The target is a DUF559 domain-containing protein from Pseudomonadota.

Target sequence: MRHPHRERARRLRREQTPAEARLWARLRGRKLHGAKFRRQVPVGPFIADFLCKDLSLVIEADGGQHGDQEDYDARRTAWLEAEGFQVLRFWNHDVLTEIDTVMEVIGAAVHYAQLARLES

Starting nanobody binder, numbered sequentially along the chain: QVQLQESGGGLVQAGGSLRLSCTTSGFFFLLLSGSWFRQAPGEEREFVGRIFLVGRRTRYADSVKGRFTISRDNAKNTFYLQMNSLKTEDTAVYYCAAEVTISYEEYWGQGTQVTVSS

Computed backbone of the complex, before any changes:
């Protein structure tokens, strides 16, 4: 069975975390290679932190891991990947302390995905 | 396709240090996670450690934790394995492997020999 209480809690959360705010400031307005990202996007039974639908690319900021949360995150990632999404996940700490590197990685993923679409 | 070339292996005395390099080409380095494995004669290949896309996140086998450090230099497209406090049981061929995050394809280098003498 899914973990609907965790997804419900994510839907009710209106405020961005500091890491999400940092990422959104860089992703909004097509700033990254023209890719359109949206935040807090429902995807099936899950809420994606950031989604570029045209590239099927999900970006997630993660606050930490415990055994139960790791199982949930693994199933969430597997579901998204089975539906054709690619998921990049970053620790909140890394986002807050290495935002430029995080954005370089996301930029490479966007660029790679754009190239893959041209080849298909 | 990703190509990997290890270097920096050799002979070192127990208690000593050695740094291995793994230079990559043929793909966006920023989308590669890197791993080190090792294999002693007659043994199965053993996980040593992994570094993820952001250079501060790493994972190590218990046998090397606290002695080995993995890092990456994105400007040089290179993963590193710094090995300190080396023991004779660290003697092995060390392999670099890279995983393409988007496709999950995995690529391997040819290996470099590390020999720790007492």
């Amino acid at each position: 069975m899914r973990h609907p209480h965790r997804e419900r809690a994510r839907r009710l959360r209106r405020e961005q975390t500091p890491a999400e705010a940092r990422l959104w400031a860089r992703l909004r307005g097509r700033k990254l290679h023209g890719a359109k990202f949206r935040r807090q996007v429902p995807v099936g039974p899950f809420i994606a932190d950031f989604l570029c639908k045209d590239l099927s690319l999900v970006i997630e900021a993660d606050g930490g891991q415990h055994g139960d949360q790791e199982d949930y995150d693994a199933r969430r990632t597997a579901w998204l990947e089975a539906e054709g999404f690619q998921v990049l996940r970053f620790w909140n700490h890394d986002v807050l302390t290495e935002i430029d590197t995080v954005m370089e990685v996301i930029g490479a993923a966007v660029h790679y995905a754009q190239l893959a679409r041209l080849e298909s | 396709q990703v190509q990997l070339q290890e270097s920096g292996g050799g002979l070192v005395q127990a208690g000593g240090s050695l740094r291995l390099s793994c230079t990559t080409s043929g793909f966006f380095f920023l989308l590669l996670s890197g791993s080190w494995f090792r294999q002693a004669p007659g043994e199965e290949r053993e996980f040593v450690g992994r570094i993820f896309l952001v250079g501060r996140r790493t994972r190590y086998a218990d046998s090397v934790k606290g002695r080995f450090t993995i890092s990456r230099d994105n400007a040089k497209n290179t993963f590193y394995l710094q090995m300190n406090s080396l023991k004779t049981e660290d003697t092995a061929v060390y392999y670099c492997a890279a995983e393409v995050t988007i496709s999950y394809e995995e690529y391997w280098g040819q290996g470099t020999q590390v020999t720790v003498s007492s």

All structures and binding outcomes here are computed predictions, not measurements.

Round 1 changes the binder's valine 54 to tyrosine, and the variant is predicted to bind less strongly. Val54, in the CDR2 loop, rests against the target's Phe90 and Asp94. With tyrosine, the binder cannot be placed reliably, perhaps because the ring is too bulky. The starting sequence remains the working design.

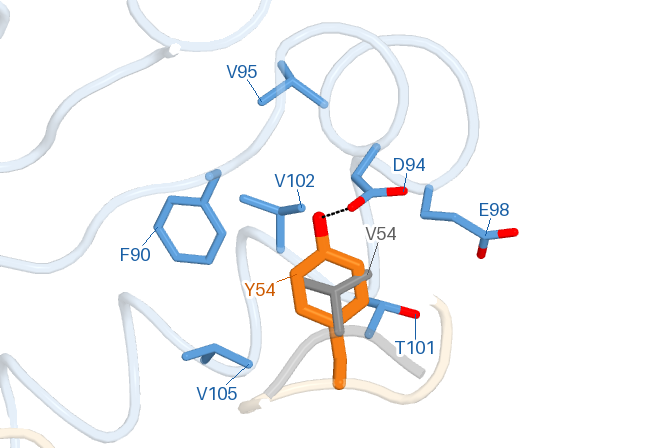
Valine 54 (old side chain, gray) to tyrosine (new, orange), with target residues including Phe90, Asp94 and Val102 in blue. Here and below, any dashes link polar atoms that lie close in one sampled model; only those that persist from model to model count as bonds in the text.

In round 2, changing leucine 30 to aspartate is predicted to weaken binding greatly. Leu30, in CDR1, lies against the target's helical Glu104, Val105 and Ala108. The variant's placement is uncertain, but a negative charge beside Glu104 is plausibly repelled. The edit is dropped.

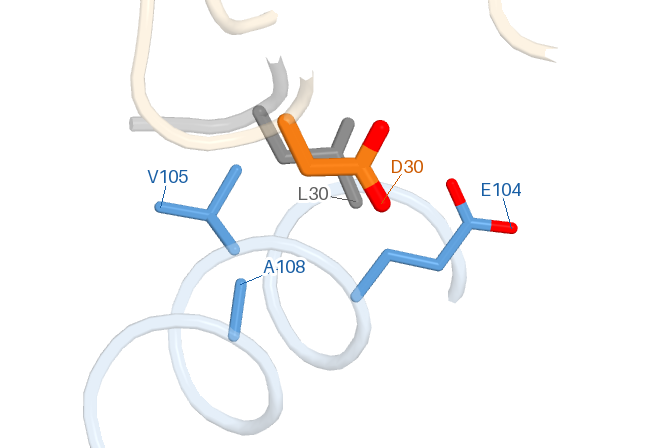
Leucine 30 to aspartate, with target Glu104, Val105 and Ala108.

Round 3 pairs valine 54 to isoleucine with tyrosine 104 to threonine. By the model's reckoning, this variant binds about as well as the working design. On the target, Ile54 keeps Asp94 and trades Phe90 for Glu98, Thr101 and Val102. In CDR3, Thr104 loses tyrosine's hydrogen bond to target Glu81, while Ile102 gains target Leu88. Gains and losses may cancel, and neither edit is kept.

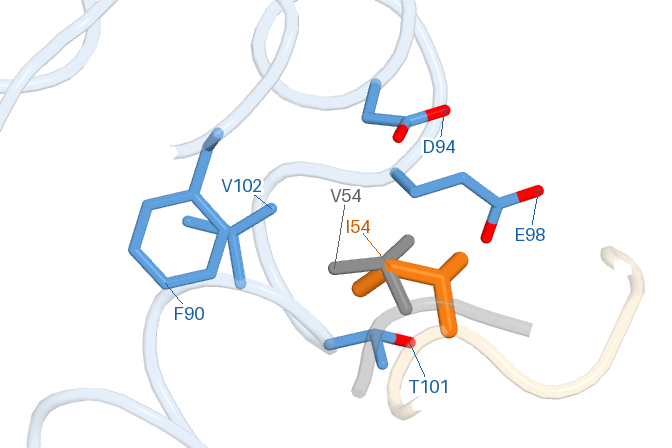
Valine 54 to isoleucine, with target Phe90, Asp94, Glu98, Thr101 and Val102.

Round 4 changes phenylalanine 28 to arginine and leucine 30 to methionine. The variant is predicted to bind far less strongly and is set aside. Phe28, in CDR1, normally covers the target's His111, Tyr112 and Leu115. No dependable arrangement emerges for the variant. A charge may suit that largely nonpolar patch poorly, though either edit could contribute.

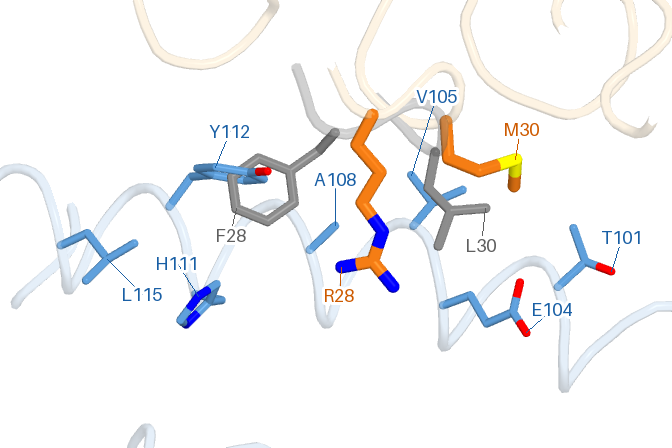
Phenylalanine 28 to arginine and leucine 30 to methionine, with target Glu104, His111 and Tyr112.

In round 5, changing phenylalanine 28 to asparagine and leucine 30 to arginine is expected to weaken binding sharply. Both nonpolar side chains facing the target helix become polar, and the new contacts are uncertain. Lost packing is a likely cause, but this pair cannot tell us which position matters more. Both edits are dropped.

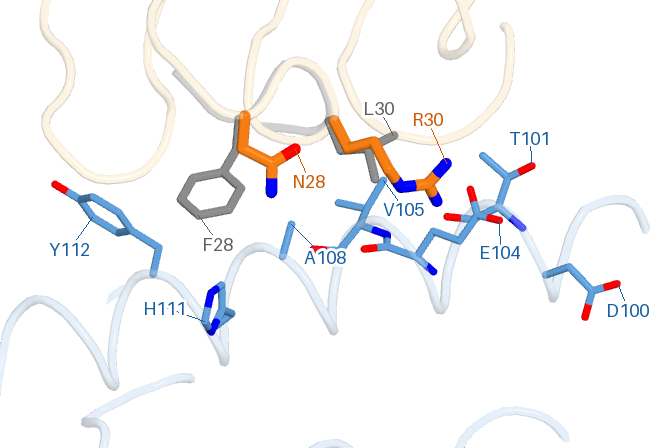
Phenylalanine 28 to asparagine and leucine 30 to arginine, overlaid on the earlier pose, with target Glu104, Ala108 and Tyr112.

Round 6 combines leucine 30 to methionine with arginine 57 to tryptophan. The model rates the variant a weaker binder than the working design, which stays. Arg57, in CDR2, leans on Trp91 in a target strand. Either that contact or the helix packing at binder position 30 may suffer, but the modelled complex is too uncertain to say.

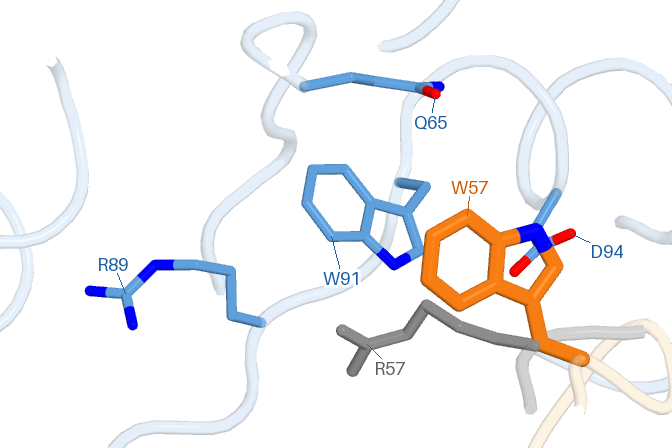
Arginine 57 to tryptophan, with target Gln65, Arg89, Trp91 and Asp94.

Round 7 changes arginine 56 to asparagine and arginine 57 to phenylalanine, and the variant is expected to bind less strongly. The binder's Arg56 hydrogen-bonds to target His93 and forms a salt bridge with target Glu98, while its neighbour meets target Trp91. With both arginines replaced, the binder has no clear placement, leaving the cause unresolved. Neither edit is kept.

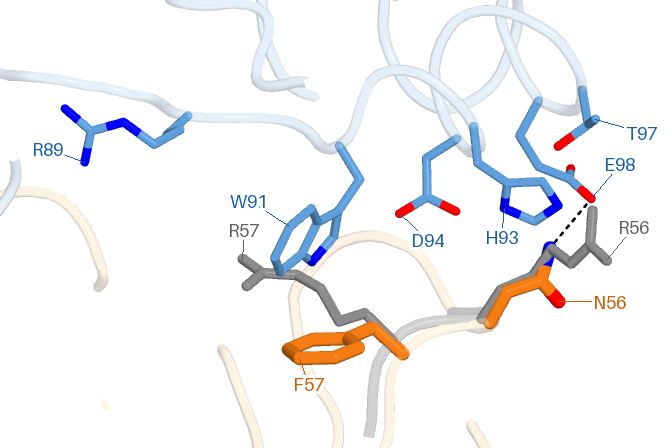
Arginine 56 to asparagine and arginine 57 to phenylalanine, with target Trp91, His93 and Glu98.

In round 8, changing leucine 31 to tryptophan and arginine 56 to serine greatly weakens predicted binding. Leu31, in CDR1, fits against the target's Ala108, Ala109 and Tyr112. Alanines let a partner approach a helix closely, so tryptophan may lack room. However, the new contacts are unclear and serine also removes a salt bridge. The pair is discarded.

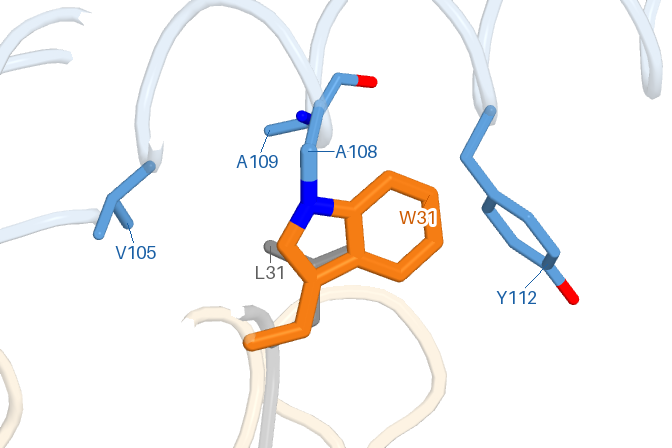
Leucine 31 to tryptophan, with target Val105, Ala108, Ala109 and Tyr112.

Round 9 changes glycine 55 to serine and tyrosine 104 to arginine. As modelled, the variant is about as good a binder as the working design, which is retained. Gly55 only grazes target Glu98, and serine makes no lasting contact. Arg104 replaces the hydrogen bond to target Glu81 with a salt bridge, apparently an even exchange.

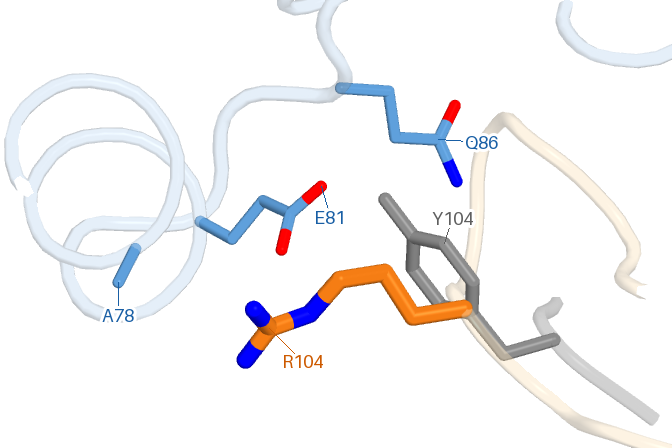
Tyrosine 104 to arginine, with target Ala78, Glu81 and Gln86.

Round 10 changes arginine 56 to threonine, and the variant is predicted to bind far more strongly. The binder gives up its hydrogen bond to target His93 and its salt bridge with target Glu98. Threonine instead hydrogen-bonds to target Asp94 and sits against Glu98. A short, branched side chain has less flexibility to lose and may seat the loop better. Asparagine and serine appeared here only alongside other edits, so they offer no clean comparison. Thr56 enters the working design.

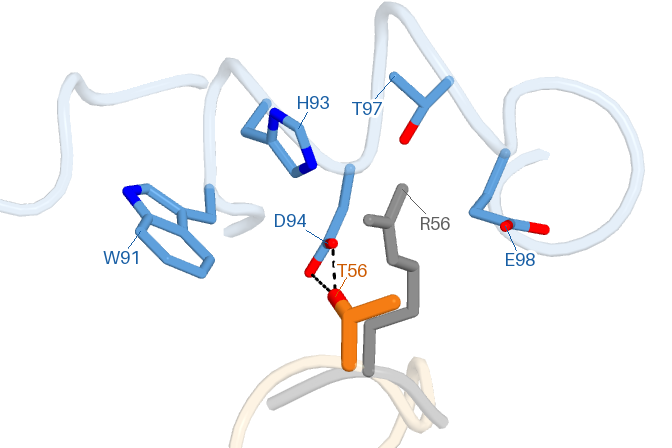
Arginine 56 to threonine, with target His93, Asp94 and Glu98.

In round 11, changing phenylalanine 27 to tryptophan and tyrosine 104 to threonine is predicted to weaken binding. Phe27, in CDR1, touches target Tyr112, and tryptophan extends to His111 and Leu115 as well. The binder's Leu31 and Ile102 also gain contacts, but its Phe28 loses target His111 and position 104 loses target Glu81. The added packing seemingly fails to repay these losses, and both edits are dropped.

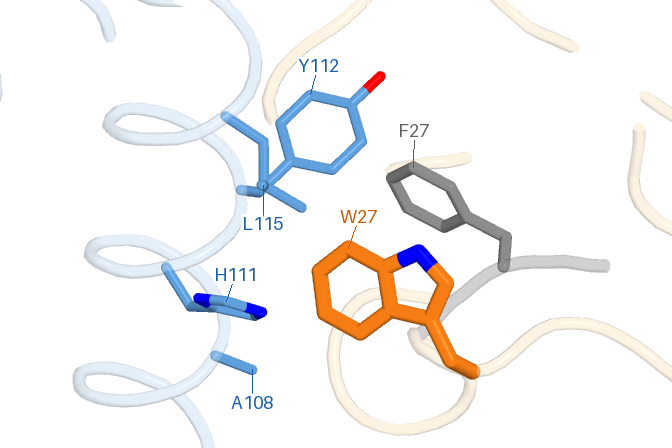
Phenylalanine 27 to tryptophan, the old binder overlaid on the new pose, with target His111, Tyr112 and Leu115.

Round 12 pairs phenylalanine 28 to tyrosine with leucine 53 to aspartate. By the model's reckoning, the variant is a much weaker binder, and it is not kept. In the working design, Phe28 meets target Ala108, His111 and Tyr112, while Leu53 in CDR2 meets target Val105. Burying a hydroxyl or a charge there could be costly, though no trustworthy structure shows this.

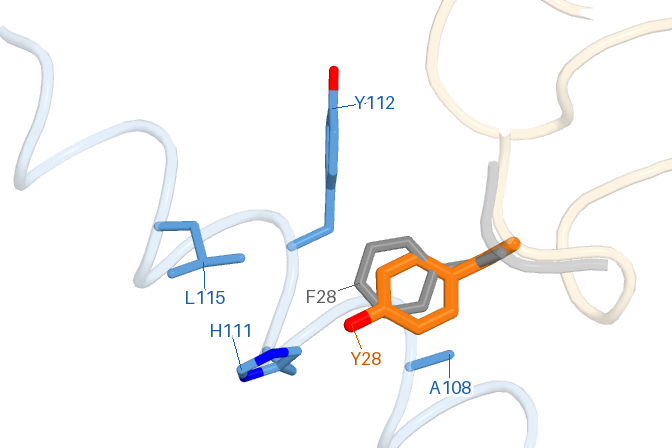
Phenylalanine 28 to tyrosine, with target Ala108, His111, Tyr112 and Leu115.

Round 13 changes phenylalanine 52 to aspartate and isoleucine 102 to leucine, and the variant is expected to bind more strongly. Ile102 contacts target Gln86 and Tyr112. Leucine keeps both, adds target Leu88 and Ala109, and makes a backbone hydrogen bond to Gln86. The binder's Leu31 also regains target Tyr112. Phe52 has no stable contact, and aspartate puts a like charge near target Asp94, which hardly explains a gain. The contacts point toward leucine, but neither edit is tested alone. Both are carried forward.

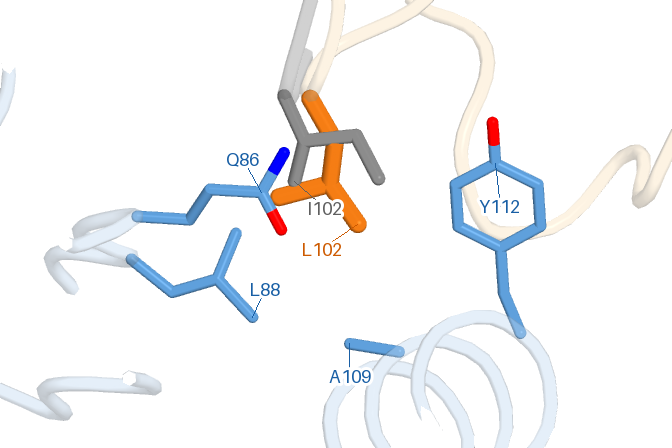
Isoleucine 102 to leucine, with target Gln86, Leu88, Ala109 and Tyr112.

In round 14, changing phenylalanine 27 to methionine and leucine 31 to tyrosine is expected to weaken binding severely. Both original side chains press on target Tyr112, and the variant finds no convincing placement. As in round 8, a large ring at binder position 31 may crowd target Ala108 and Ala109, though again a second edit clouds the reading. The working design is unchanged.

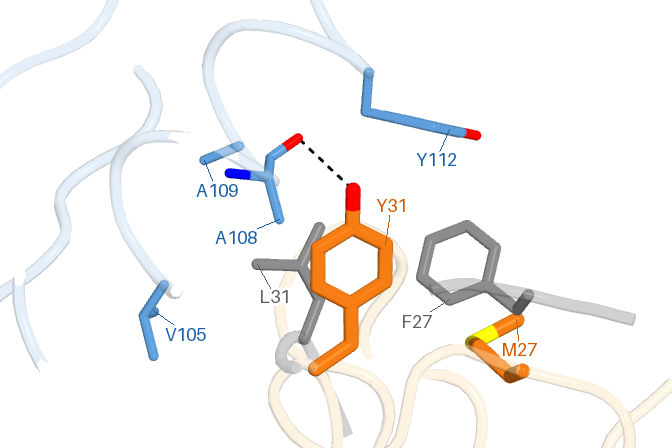
Phenylalanine 27 to methionine and leucine 31 to tyrosine, with target Ala108, Ala109 and Tyr112.

Round 15 changes threonine 101 to alanine and serine 103 to threonine. The model rates this variant a stronger binder than the working design, and both CDR3 edits are kept. Position 101 brushes target Leu88 before and after, while position 103 goes from no consistent contact to lightly touching target Tyr112. Such faint contacts do not explain the gain.

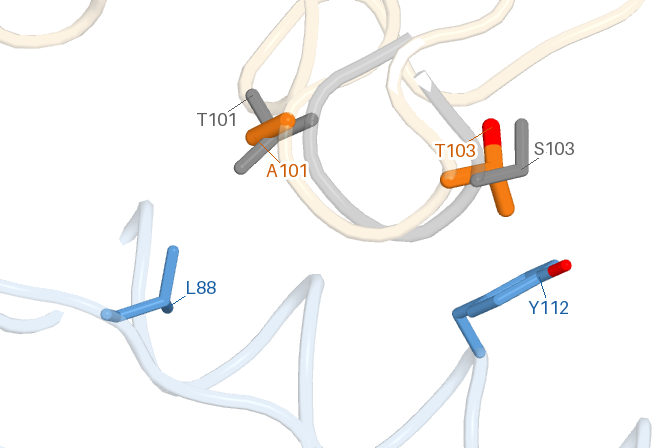
Threonine 101 to alanine and serine 103 to threonine, with target Leu88 and Tyr112.

Round 16 changes arginine 57 to methionine and leucine 102 to isoleucine, and the variant is predicted to bind less strongly. Methionine preserves the contact with target Trp91. Isoleucine loses target Ala109 and the backbone hydrogen bond to target Gln86, while the binder's Phe28 and Leu31 lose target Leu115 and Tyr112, respectively. This fits a preference for leucine without isolating it. Neither edit is kept.

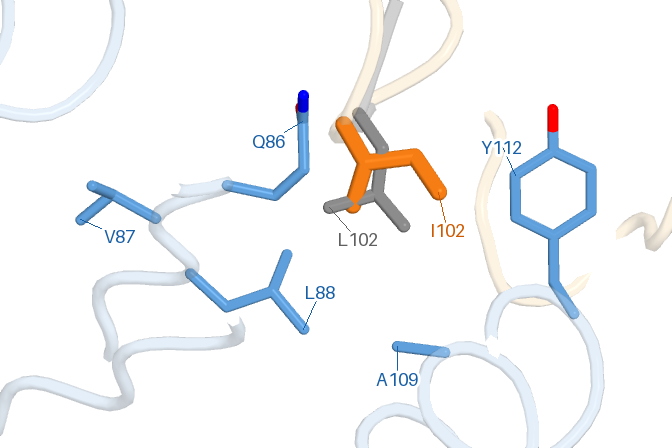
Leucine 102 to isoleucine, with target Gln86, Leu88, Ala109 and Tyr112.

In round 17, changing leucine 30 to arginine has essentially no effect on predicted binding. Arginine still lies along target Glu104 and Val105, losing Ala108 but forming a salt bridge with Glu104, and the binder's Thr103 settles against target Tyr112. The contrast with aspartate suggests that the sign of the charge matters here. It also hints that losing the binder's Phe28 drove round 5, although the background differs. Leucine stays.

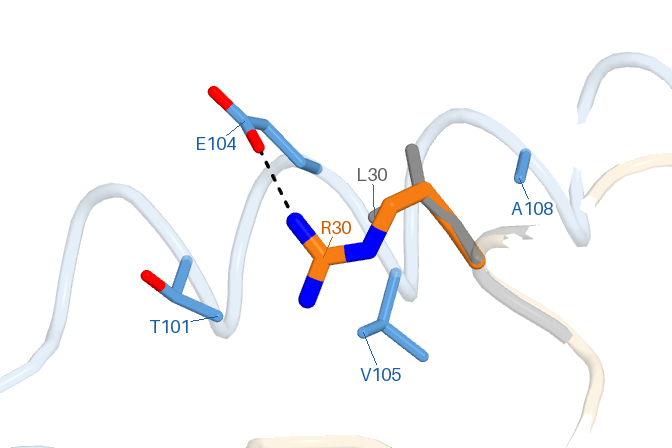
Leucine 30 to arginine, with target Thr101, Glu104, Val105 and Ala108.

The best design in the series is that of round 15, predicted to bind far more strongly than the start. It carries Asp52, Thr56, Ala101, Leu102 and Thr103.

Final sequence: QVQLQESGGGLVQAGGSLRLSCTTSGFFFLLLSGSWFRQAPGEEREFVGRIDLVGTRTRYADSVKGRFTISRDNAKNTFYLQMNSLKTEDTAVYYCAAEVALTYEEYWGQGTQVTVSS

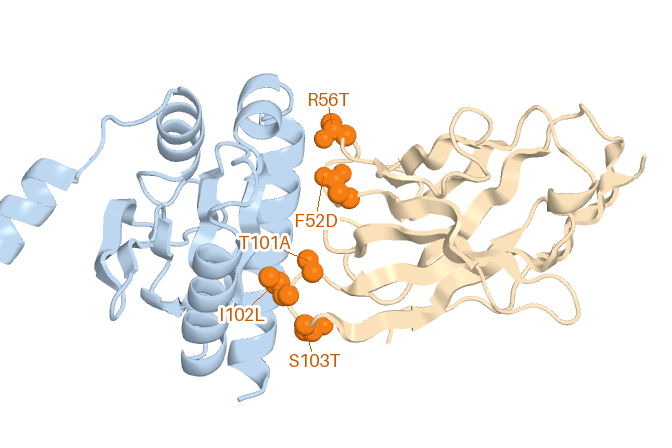
The final complex, with the target pale blue, the binder pale orange and side chains that differ from the start as orange spheres.

Against this target, the predictions favor nonpolar cover for the helix face from Val105 to Leu115. The binder supplies it with aromatic Phe27 and Phe28 and with leucines at 30, 31 and 53, although position 30 also accepts arginine. In CDR3, they favor Leu102, which spans that helix and the target strand bearing Gln86 and Leu88, flanked by alanine and threonine. Binder position 104 appears more tolerant, reaching target Glu81 with tyrosine or arginine.

In CDR2, the clearest preference is threonine at 56, hydrogen-bonded to target Asp94. It works alongside a compact, branched side chain at 54 and Arg57 against target Trp91.

The predictions argue against aspartate at binder position 30 and tyrosine at 54. Less firmly, because the evidence comes from paired edits, they also disfavor large rings at 31, polar replacements at 28, aspartate at 53, and replacing Phe27 or Arg57.